Side-chain preferences of an antibody Fv modelled against ribonuclease VapC47

The antibody Fv studied here covers a mostly helical surface of VapC47, a ribonuclease from Mycobacterium tuberculosis. Helices supply leucines, arginines and a tyrosine to this surface, and several acidic residues lie along a helix and in the adjoining loops and strands. All three VH loops meet it in the starting design, with CDR-H3 lying over the leucines, and the VL loops add mainly polar contacts.

The target sequence is: MIYMDTSALTKLLISEPETTELRTWLTAQSGQGEDAATSTLGRVELMRVVARYGQPGQTERARYLLDGLDILPLTEPVIGLAETIGPATLRSLDAIHLAAAAQIKRELTAFVTYDHRLLSGCREVGFVTASPGAVR

The starting design is: VH: EVQLVQSGAEVKKPGSSVKVSCKASGYTFTKYKMHWVRQAPGQGLEWIGEIYPKKGKTKYNQKFKDRATLTVDKSTSTAYMELSSLRSEDTAVYYCARIHMPWLDFYLAVWGQGTLVTVSS VL: DIQMTQSPSSVSASVGDRVTITCKASQSIGDEIAWYQQKPGKSPKLLIYKTDNPESGVPSRFSDSGSGTDFTLTISSLQPEDFATYFCQQAVSISFTFGGGTKVEIK

The two are predicted to dock like this:
Amino acid sequence: MIYMDTSALTKLLISEPETTELRTWLTAQSGQGEDAATSTLGRVELMRVVARYGQPGQTERARYLLDGLDILPLTEPVIGLAETIGPATLRSLDAIHLAAAAQIKRELTAFVTYDHRLLSGCREVGFVTASPGAVR
Amino acid sequence: EVQLVQSGAEVKKPGSSVKVSCKASGYTFTKYKMHWVRQAPGQGLEWIGEIYPKKGKTKYNQKFKDRATLTVDKSTSTAYMELSSLRSEDTAVYYCARIHMPWLDFYLAVWGQGTLVTVSS
Amino acid sequence: DIQMTQSPSSVSASVGDRVTITCKASQSIGDEIAWYQQKPGKSPKLLIYKTDNPESGVPSRFSDSGSGTDFTLTISSLQPEDFATYFCQQAVSISFTFGGGTKVEIK
């Protein structure tokens, strides 16, 4: 299982420098048997990105993208975990992404994000991360 | 090697139905949406619809919504397109086509060889 | 539905010529266009997707450009194997639509 946050989903919807490498990497992961997921939070955030910055038709594309993913629920145990997961300086929305991904921790082969704070949070909780095409 | 192999040509009478098969190999069938596109003789391409084998979810071109039915058999990795109430205007080559990237691609990278359906009295 | 108006409908050209094919979308599609090549009796072949993303194995003489509503496919130096029909496709709406095609013929 691969978890993608909104920064990764946005690059699949809106063409950015990393988009081609991200697409290639995801195709390789799928060829190795991986499924892709986000959370209800990632769904909400993506739709709000489209509302603020989207071109005509991108709302429909965002729905199409989300249809292809497993959408992990924000259950009461997930919300409880989000209160304490990661470093205390982690922003609340980042903590919710980590807690949502923790639902699939045993199956999680990569947490895909381009947000530096979220990358740091992933390392603290022991998630394998990927940011295909990112410049270091 | 990724392949899409379609069923053979068919001759049908007006008012009947046709069911075209598309057998997939060389990839994980359930991870890629499958599209159907047709091409009338000497004409351009017309999108019929799509099916996502993992979820069984379909979307149709509004033109075909009442006559086209897309299905899959996951156990044989085979997609099917059924078109009912056939007319002479439905004479075309019918293609199955797979998306380029799993989950969220809109580009048709792998195509079947096509199936000619001829509708005549 | 988003209409794709492709022009010209045909072009006669010689080997080595520069060929330009245009598509106009009835509304903005951003960069969400694909180009296909189809030879007689064959299935379409994806050439370029999402503007400036060539499919693996596509020769460098094929390029595209555009954004919004106006798009072009260019063959910089036509080769004998490039005589075919070319189609554009908008990929922003789930109800996919194609241009009418441009037949590139030997002069």

All structures are computed, and each outcome reflects a prediction about the interface, with no affinity having been measured. Residues are numbered sequentially along each chain, without an antibody numbering scheme. Binder residues carry the prefix VH or VL, and those without a prefix belong to the target. Each mutant is made from and compared with the baseline, the best design so far, which at first is the starting design.

VL V92Y is predicted to boost binding greatly. The valine in CDR-L3 rests only on Gly57. The tyrosine keeps that contact, lies against Arg61 and hydrogen-bonds to the backbone of Pro56, while its own backbone bonds to Arg61. A larger side chain with a polar tip seems to suit this junction of loop and helix, even though some VH contacts lapse. The mutant becomes the baseline.

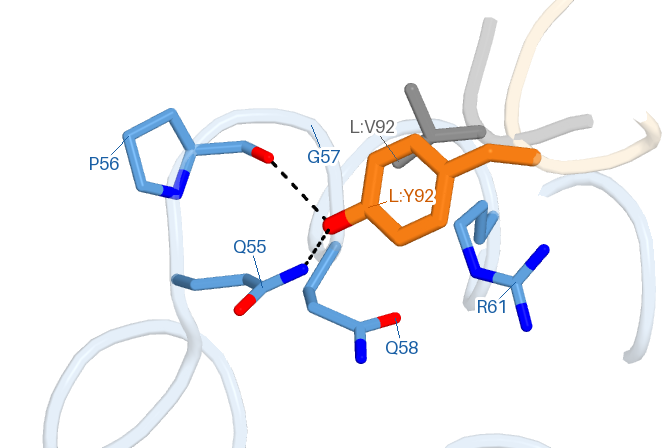
VL V92Y is shown near Pro56, Gly57 and Arg61, with the old side chain gray, the new one orange and target residues blue. In every panel, a dashed line is a polar contact in that particular model; the text counts only contacts that most of the models share.

VH K57I + VH H100L leaves predicted affinity essentially unchanged. In CDR-H2, isoleucine stays against Asp67 but cannot form the lysine's salt bridge. In CDR-H3, the histidine only grazes Thr27, and the leucine finds no stable partner. The salt bridge appears dispensable in this setting, and neither edit is kept.

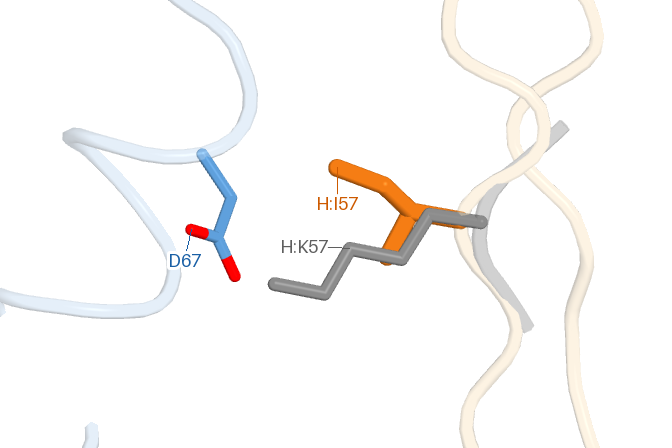
VH K57I is shown beside Asp67.

With VH L104V + VL I94R, predicted affinity falls. The leucine in CDR-H3 reaches Leu12, Tyr64 and Leu65, whereas the shorter valine reaches only Leu65. The new arginine in CDR-L3 preserves the contact with Tyr64 and adds a salt bridge to Asp67. Poorer filling of the hydrophobic patch is a plausible cause, although the arginine may share the blame. The baseline stands.

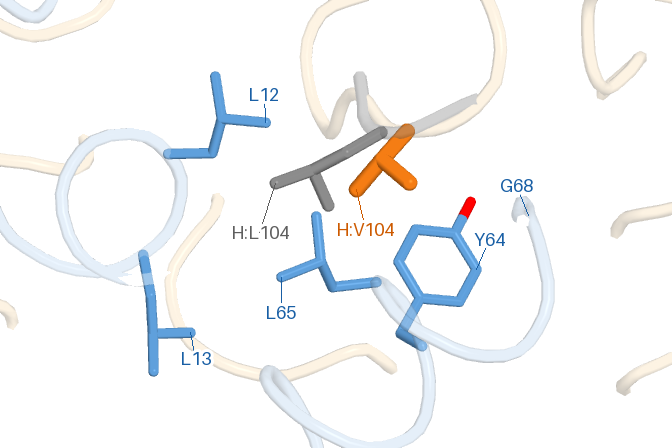
VH L104V is shown among Leu12, Leu13, Tyr64 and Leu65.

VH T58A is inferior by the score and is dropped. Neither threonine nor alanine holds a lasting contact with the target from this CDR-H2 position, so direct contacts do not explain the result. An indirect effect on the loop is possible, since VH Tyr52 loses its hydrogen bond to the Gly68 backbone and VH Lys54 its salt bridge to Asp35.

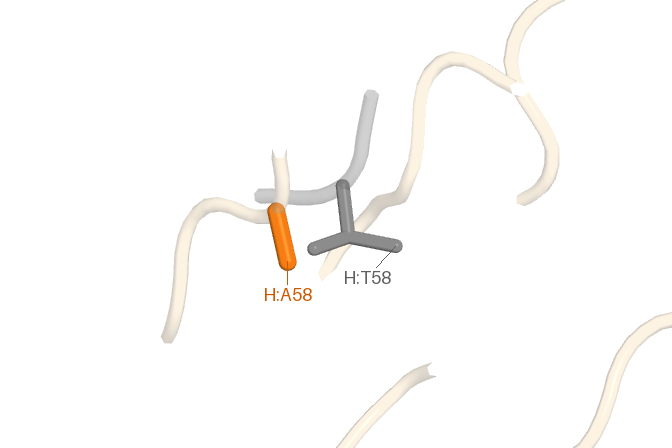
VH T58A is shown with no target residue near enough to be drawn.

VL D31S + VL Y92S is predicted to diminish binding severely and is discarded. The CDR-L1 aspartate hydrogen-bonds to Ser15, which its replacement does not engage. In CDR-L3, serine merely brushes Gly57 and Arg61, giving up the tyrosine's packing and hydrogen bonds. Given the earlier gain from that tyrosine, its removal probably accounts for much of the fall, though the edits are not separated.

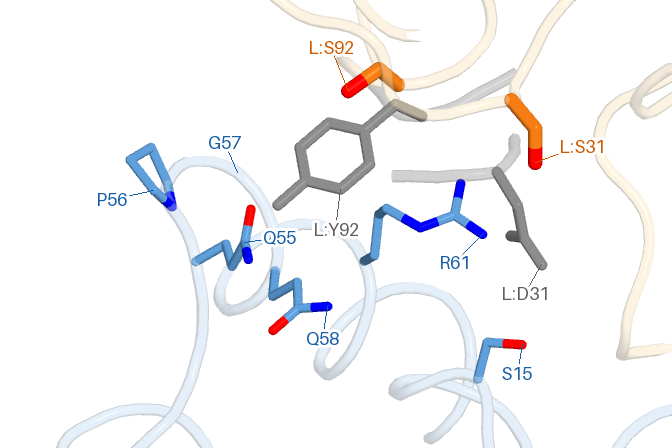
VL D31S + VL Y92S is shown with Ser15, Pro56, Gly57 and Arg61.

VH K55E + VL S28T is probably inferior by the score, and the baseline is retained. The lysine donates hydrogen bonds to the backbone of Asp67 and Leu69. Glutamate cannot do so, makes no persistent contact, and may be repelled by this acidic stretch. The VL threonine comes only marginally within reach of Gln55 and Pro56, where the serine has no stable contact.

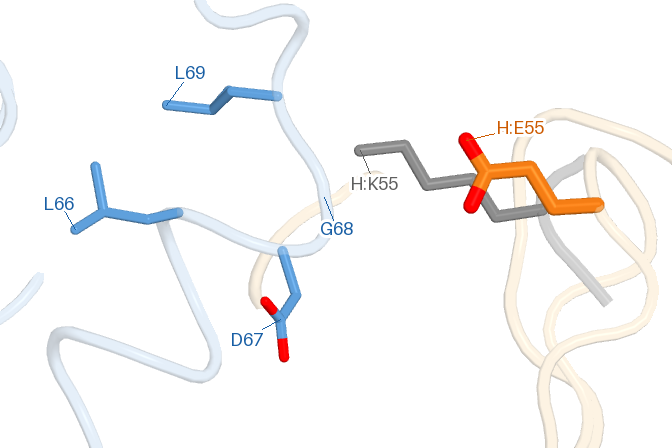
VH K55E is shown alongside Leu66, Asp67, Gly68 and Leu69.

For VH K33R + VH L104F, predicted affinity rises. Like the lysine before it, the CDR-H1 arginine lies against Tyr64, but it also hydrogen-bonds to that residue's backbone. Phenylalanine keeps the leucine's contacts with Leu12, Tyr64 and Leu65 and extends to Leu13. Either the added bond or fuller hydrophobic packing could be responsible, and both edits pass into the baseline.

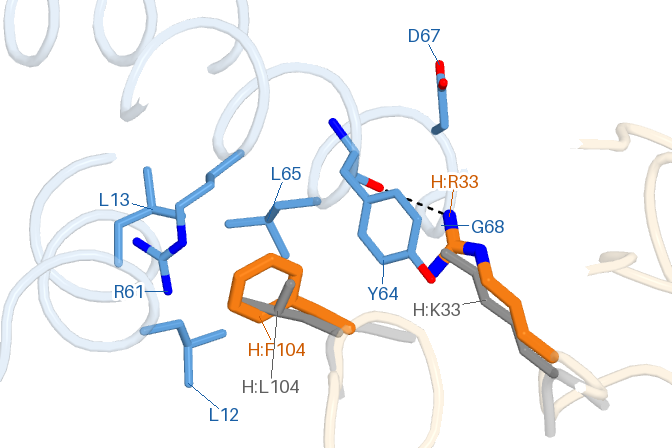
VH K33R + VH L104F is shown with Leu12, Leu13, Tyr64 and Leu65.

VH F106L + VL I94V is predicted, with some doubt, to diminish binding and is not adopted. Both smaller side chains keep their predecessors' partners: Arg61 and Tyr64 for the VH leucine, Glu60 and Tyr64 for the VL valine. The cost may lie in looser packing elsewhere, as VH Phe104 parts from Leu13 and VL Tyr92 no longer lies against Arg61.

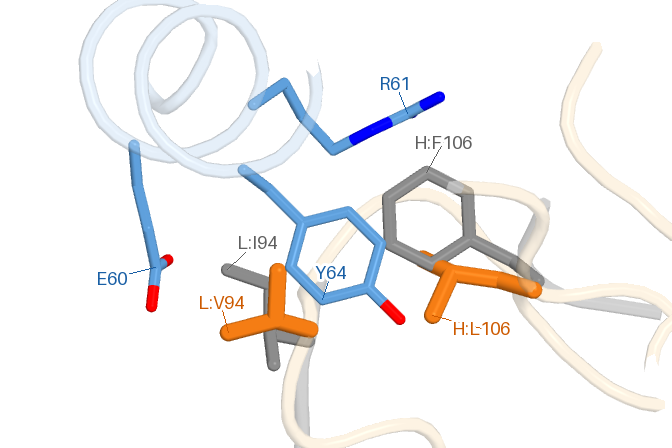
VH F106L + VL I94V is shown around Glu60, Arg61 and Tyr64.

VH K57L + VH M101H is level with the baseline by the score and does not replace it. Leucine substitutes simple packing for the lysine's salt bridge to Asp67, again suggesting that this charge pair is not essential. Histidine keeps the methionine's contact with Arg23 and trades Leu26 for a hydrogen bond to Thr27.

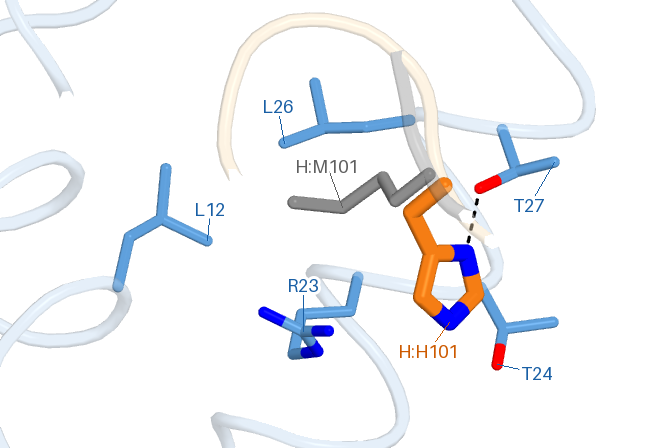
VH M101H is shown near Arg23, Leu26 and Thr27.

Under VH E50L + VH M101Q, predicted affinity falls, so the baseline stays. The CDR-H2 glutamate both touches Tyr64 and hydrogen-bonds to it, while leucine scarcely reaches it. Glutamine gives up the methionine's contact with Leu26 but forms hydrogen bonds to Arg23 and Thr27. The weakened hold on Tyr64 is a likely cause, though a polar residue in place of methionine may also contribute.

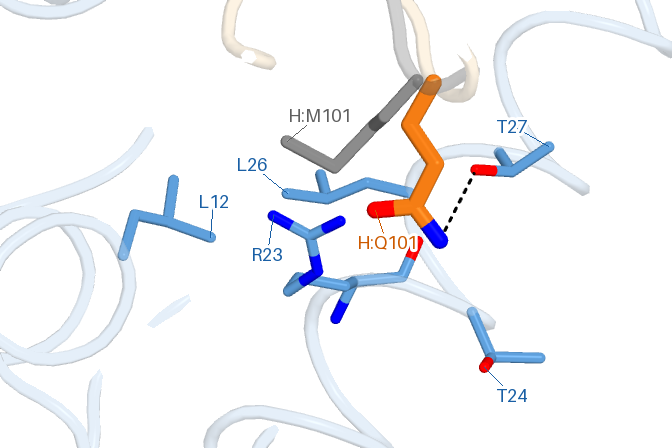
VH M101Q is shown near Arg23, Leu26 and Thr27.

VH R33I + VH D105Y is far inferior by the score and is rejected. Isoleucine still meets Tyr64 but lacks the arginine's bond to its backbone. The new CDR-H3 tyrosine also settles against Tyr64, and the aspartate's salt bridge to Arg23 is gone. The Fv shifts on the target, which suggests that one or both of these polar links help to position it.

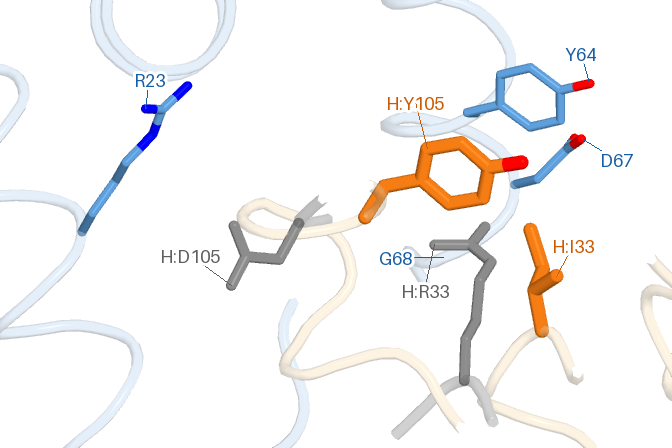
VH R33I + VH D105Y is shown with Arg23, Tyr64, Asp67 and Gly68.

VH W103V + VL I94V has no clear effect on predicted affinity and is not carried forward. The CDR-H3 tryptophan spreads across Leu26, Ser30, Asp35, Ala36 and Gly68, whereas valine there touches only Leu69. The VL valine retains the isoleucine's contacts with Glu60 and Tyr64. The contacts do not explain why so large a loss of packing is tolerated.

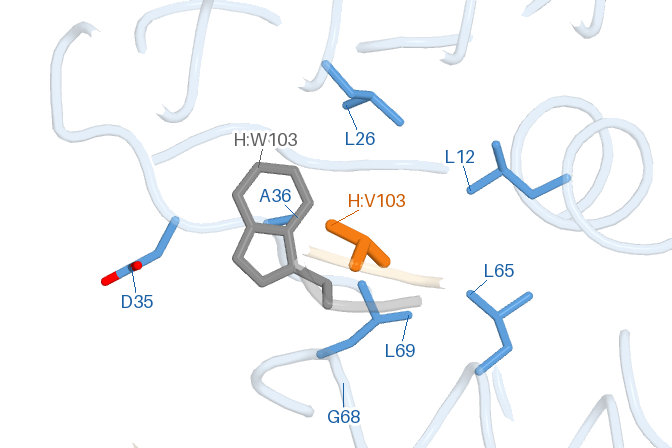
VH W103V is shown among Leu26, Asp35, Ala36, Gly68 and Leu69.

VH R33K + VL I94V is predicted to diminish binding, and the baseline holds. Lysine still lies against Tyr64 and hydrogen-bonds to it, but misses the backbone that arginine reaches. The valine again keeps Glu60 and Tyr64. The result hints that arginine contributed to the earlier gain, although VL I94V is not tested alone and may carry its own cost.

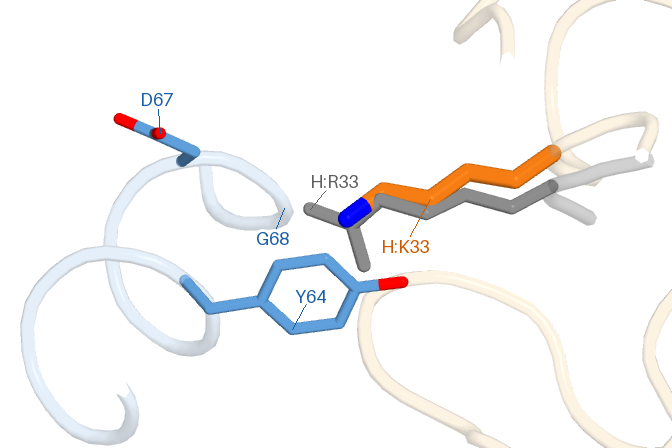
VH R33K is shown beside Tyr64, Asp67 and Gly68.

With VH K31S, predicted affinity holds steady. The CDR-H1 lysine bonds to the backbone of Gly33 and Glu34 and pairs with Asp35, while serine only skims Ser30, Glu34 and Asp35. Such polar contacts may yield little net benefit, because a lysine must shed water and lose mobility to make them. The edit is not kept.

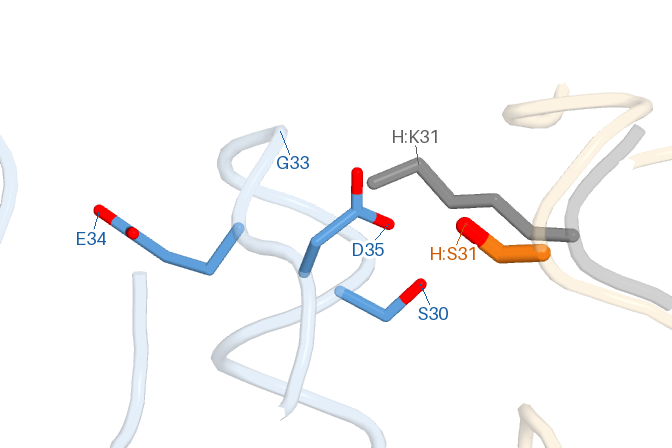
VH K31S is shown with Ser30, Gly33, Glu34 and Asp35.

VH Y32F is comparable to the baseline by the score and is likewise set aside. Both rings make only glancing contact with Ser30, so the tyrosine hydroxyl appears to add little at this CDR-H1 position.

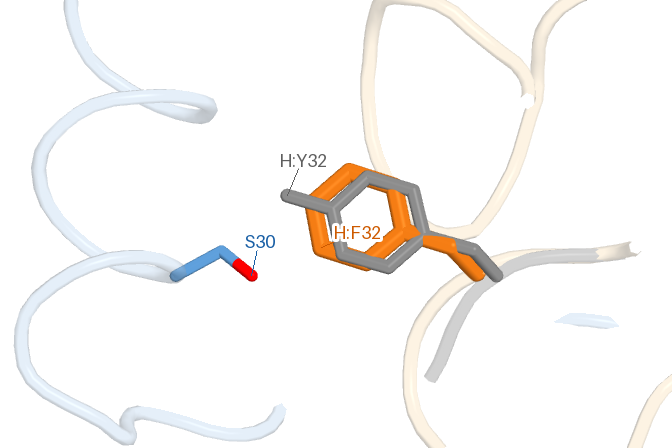
VH Y32F is shown next to Ser30.

VH M101H, now on its own, is predicted to diminish binding slightly. Histidine leaves Arg23, which the methionine touches, and lies on Leu26 and Thr27, hydrogen-bonding to their backbone and to Ser30. Meanwhile VH Tyr52 and VH Trp103 lose hold of Gly68. The new bonds may not repay that disturbance, and methionine stays in the baseline.

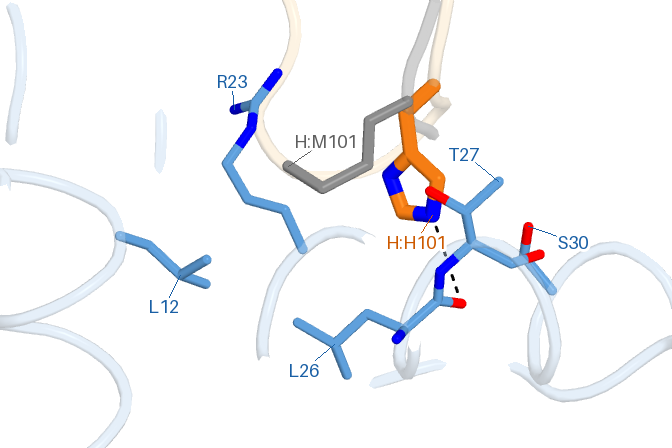
VH M101H is shown with Arg23, Leu26, Thr27 and Ser30.

VH K31H + VH Y32F is superior by the score and becomes the baseline. Histidine gives up the lysine's backbone bonds and salt bridge, instead resting on Ser30 and Asp35 and hydrogen-bonding to Ser30. The phenylalanine now sits firmly against Ser30, whose backbone gains a bond from VH Thr28. Since VH Y32F alone is neutral, the gain seems to need the histidine, by itself or together with the phenylalanine.

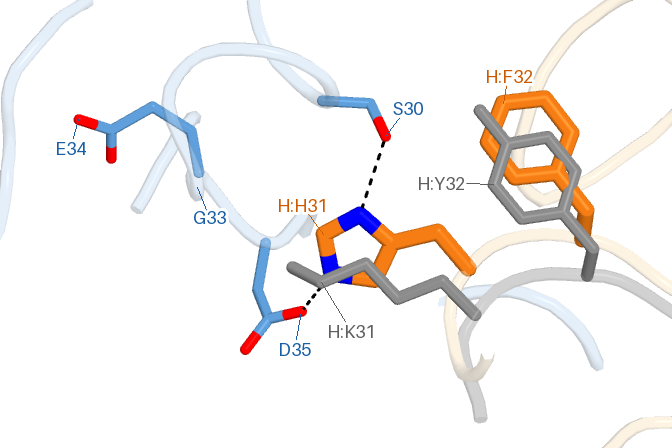
VH K31H + VH Y32F is shown with Ser30, Gly33, Glu34 and Asp35.

For VL Y92T + VL I94Y, predicted affinity falls, and the edits are discarded. Threonine retains only Gly57, losing the packing on Gln58 and Arg61 and the hydrogen bonds to Pro56 and Arg61. VL Tyr94 keeps the isoleucine's contact with Tyr64 and adds packing and a backbone hydrogen bond with Glu60. These additions apparently fail to offset a small side chain at VL position 92.

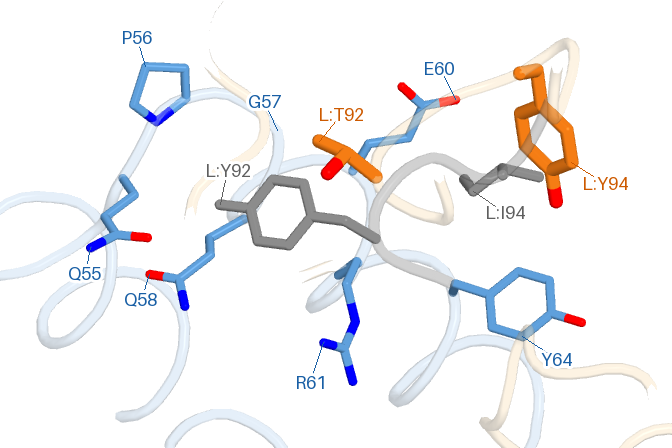
VL Y92T + VL I94Y is shown with Pro56, Gly57, Glu60, Arg61 and Tyr64.

The best design overall carries VH K31H + VH Y32F + VH K33R + VH L104F + VL V92Y. It is far superior to the starting design by the score, and its interface is predicted with confidence.

Its sequence is: VH: EVQLVQSGAEVKKPGSSVKVSCKASGYTFTHFRMHWVRQAPGQGLEWIGEIYPKKGKTKYNQKFKDRATLTVDKSTSTAYMELSSLRSEDTAVYYCARIHMPWFDFYLAVWGQGTLVTVSS VL: DIQMTQSPSSVSASVGDRVTITCKASQSIGDEIAWYQQKPGKSPKLLIYKTDNPESGVPSRFSDSGSGTDFTLTISSLQPEDFATYFCQQAYSISFTFGGGTKVEIK

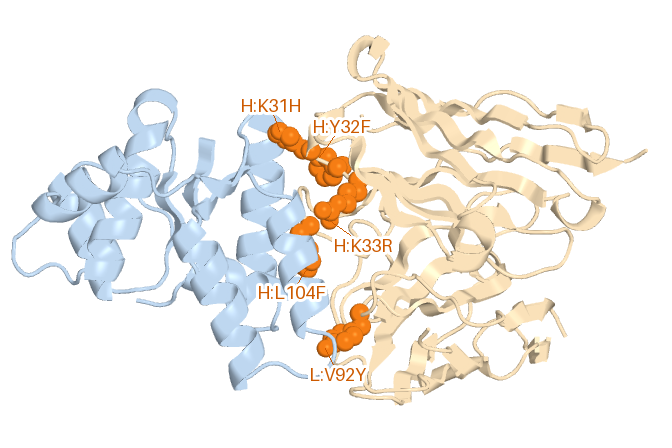
The whole final complex is shown with the target pale blue, the binder pale orange and the side chains that differ from the start as orange spheres.

The predictions favor a binder that sets aromatic side chains against this surface and surrounds Tyr64 with hydrogen-bonding partners. The clearest preference is for tyrosine at VL position 92, spanning Pro56 to Arg61. Evidence from paired edits supports phenylalanine at VH position 104, over Leu12, Leu13 and Leu65, along with VH Arg33 and VH Glu50 at Tyr64 and VH Asp105 opposite Arg23. VH His31 with VH Phe32 is favored around Ser30 and, less certainly, a hydrogen-bond donor such as VH Lys55 along the backbone of Asp67 and Leu69.

The predictions disfavor small side chains at VL position 92 and, as far as paired edits can show, shrinking VH position 104, removing the charged partners of Tyr64 and Arg23, or placing an acid at VH position 55. They also prefer threonine to alanine at VH position 58 and, slightly, methionine to histidine at VH position 101. By contrast, mutants lacking the salt bridge of VH Lys31 or VH Lys57, or the broad packing of VH Trp103, can retain their predicted affinity, so a prominent contact in the model is not necessarily one that this target requires.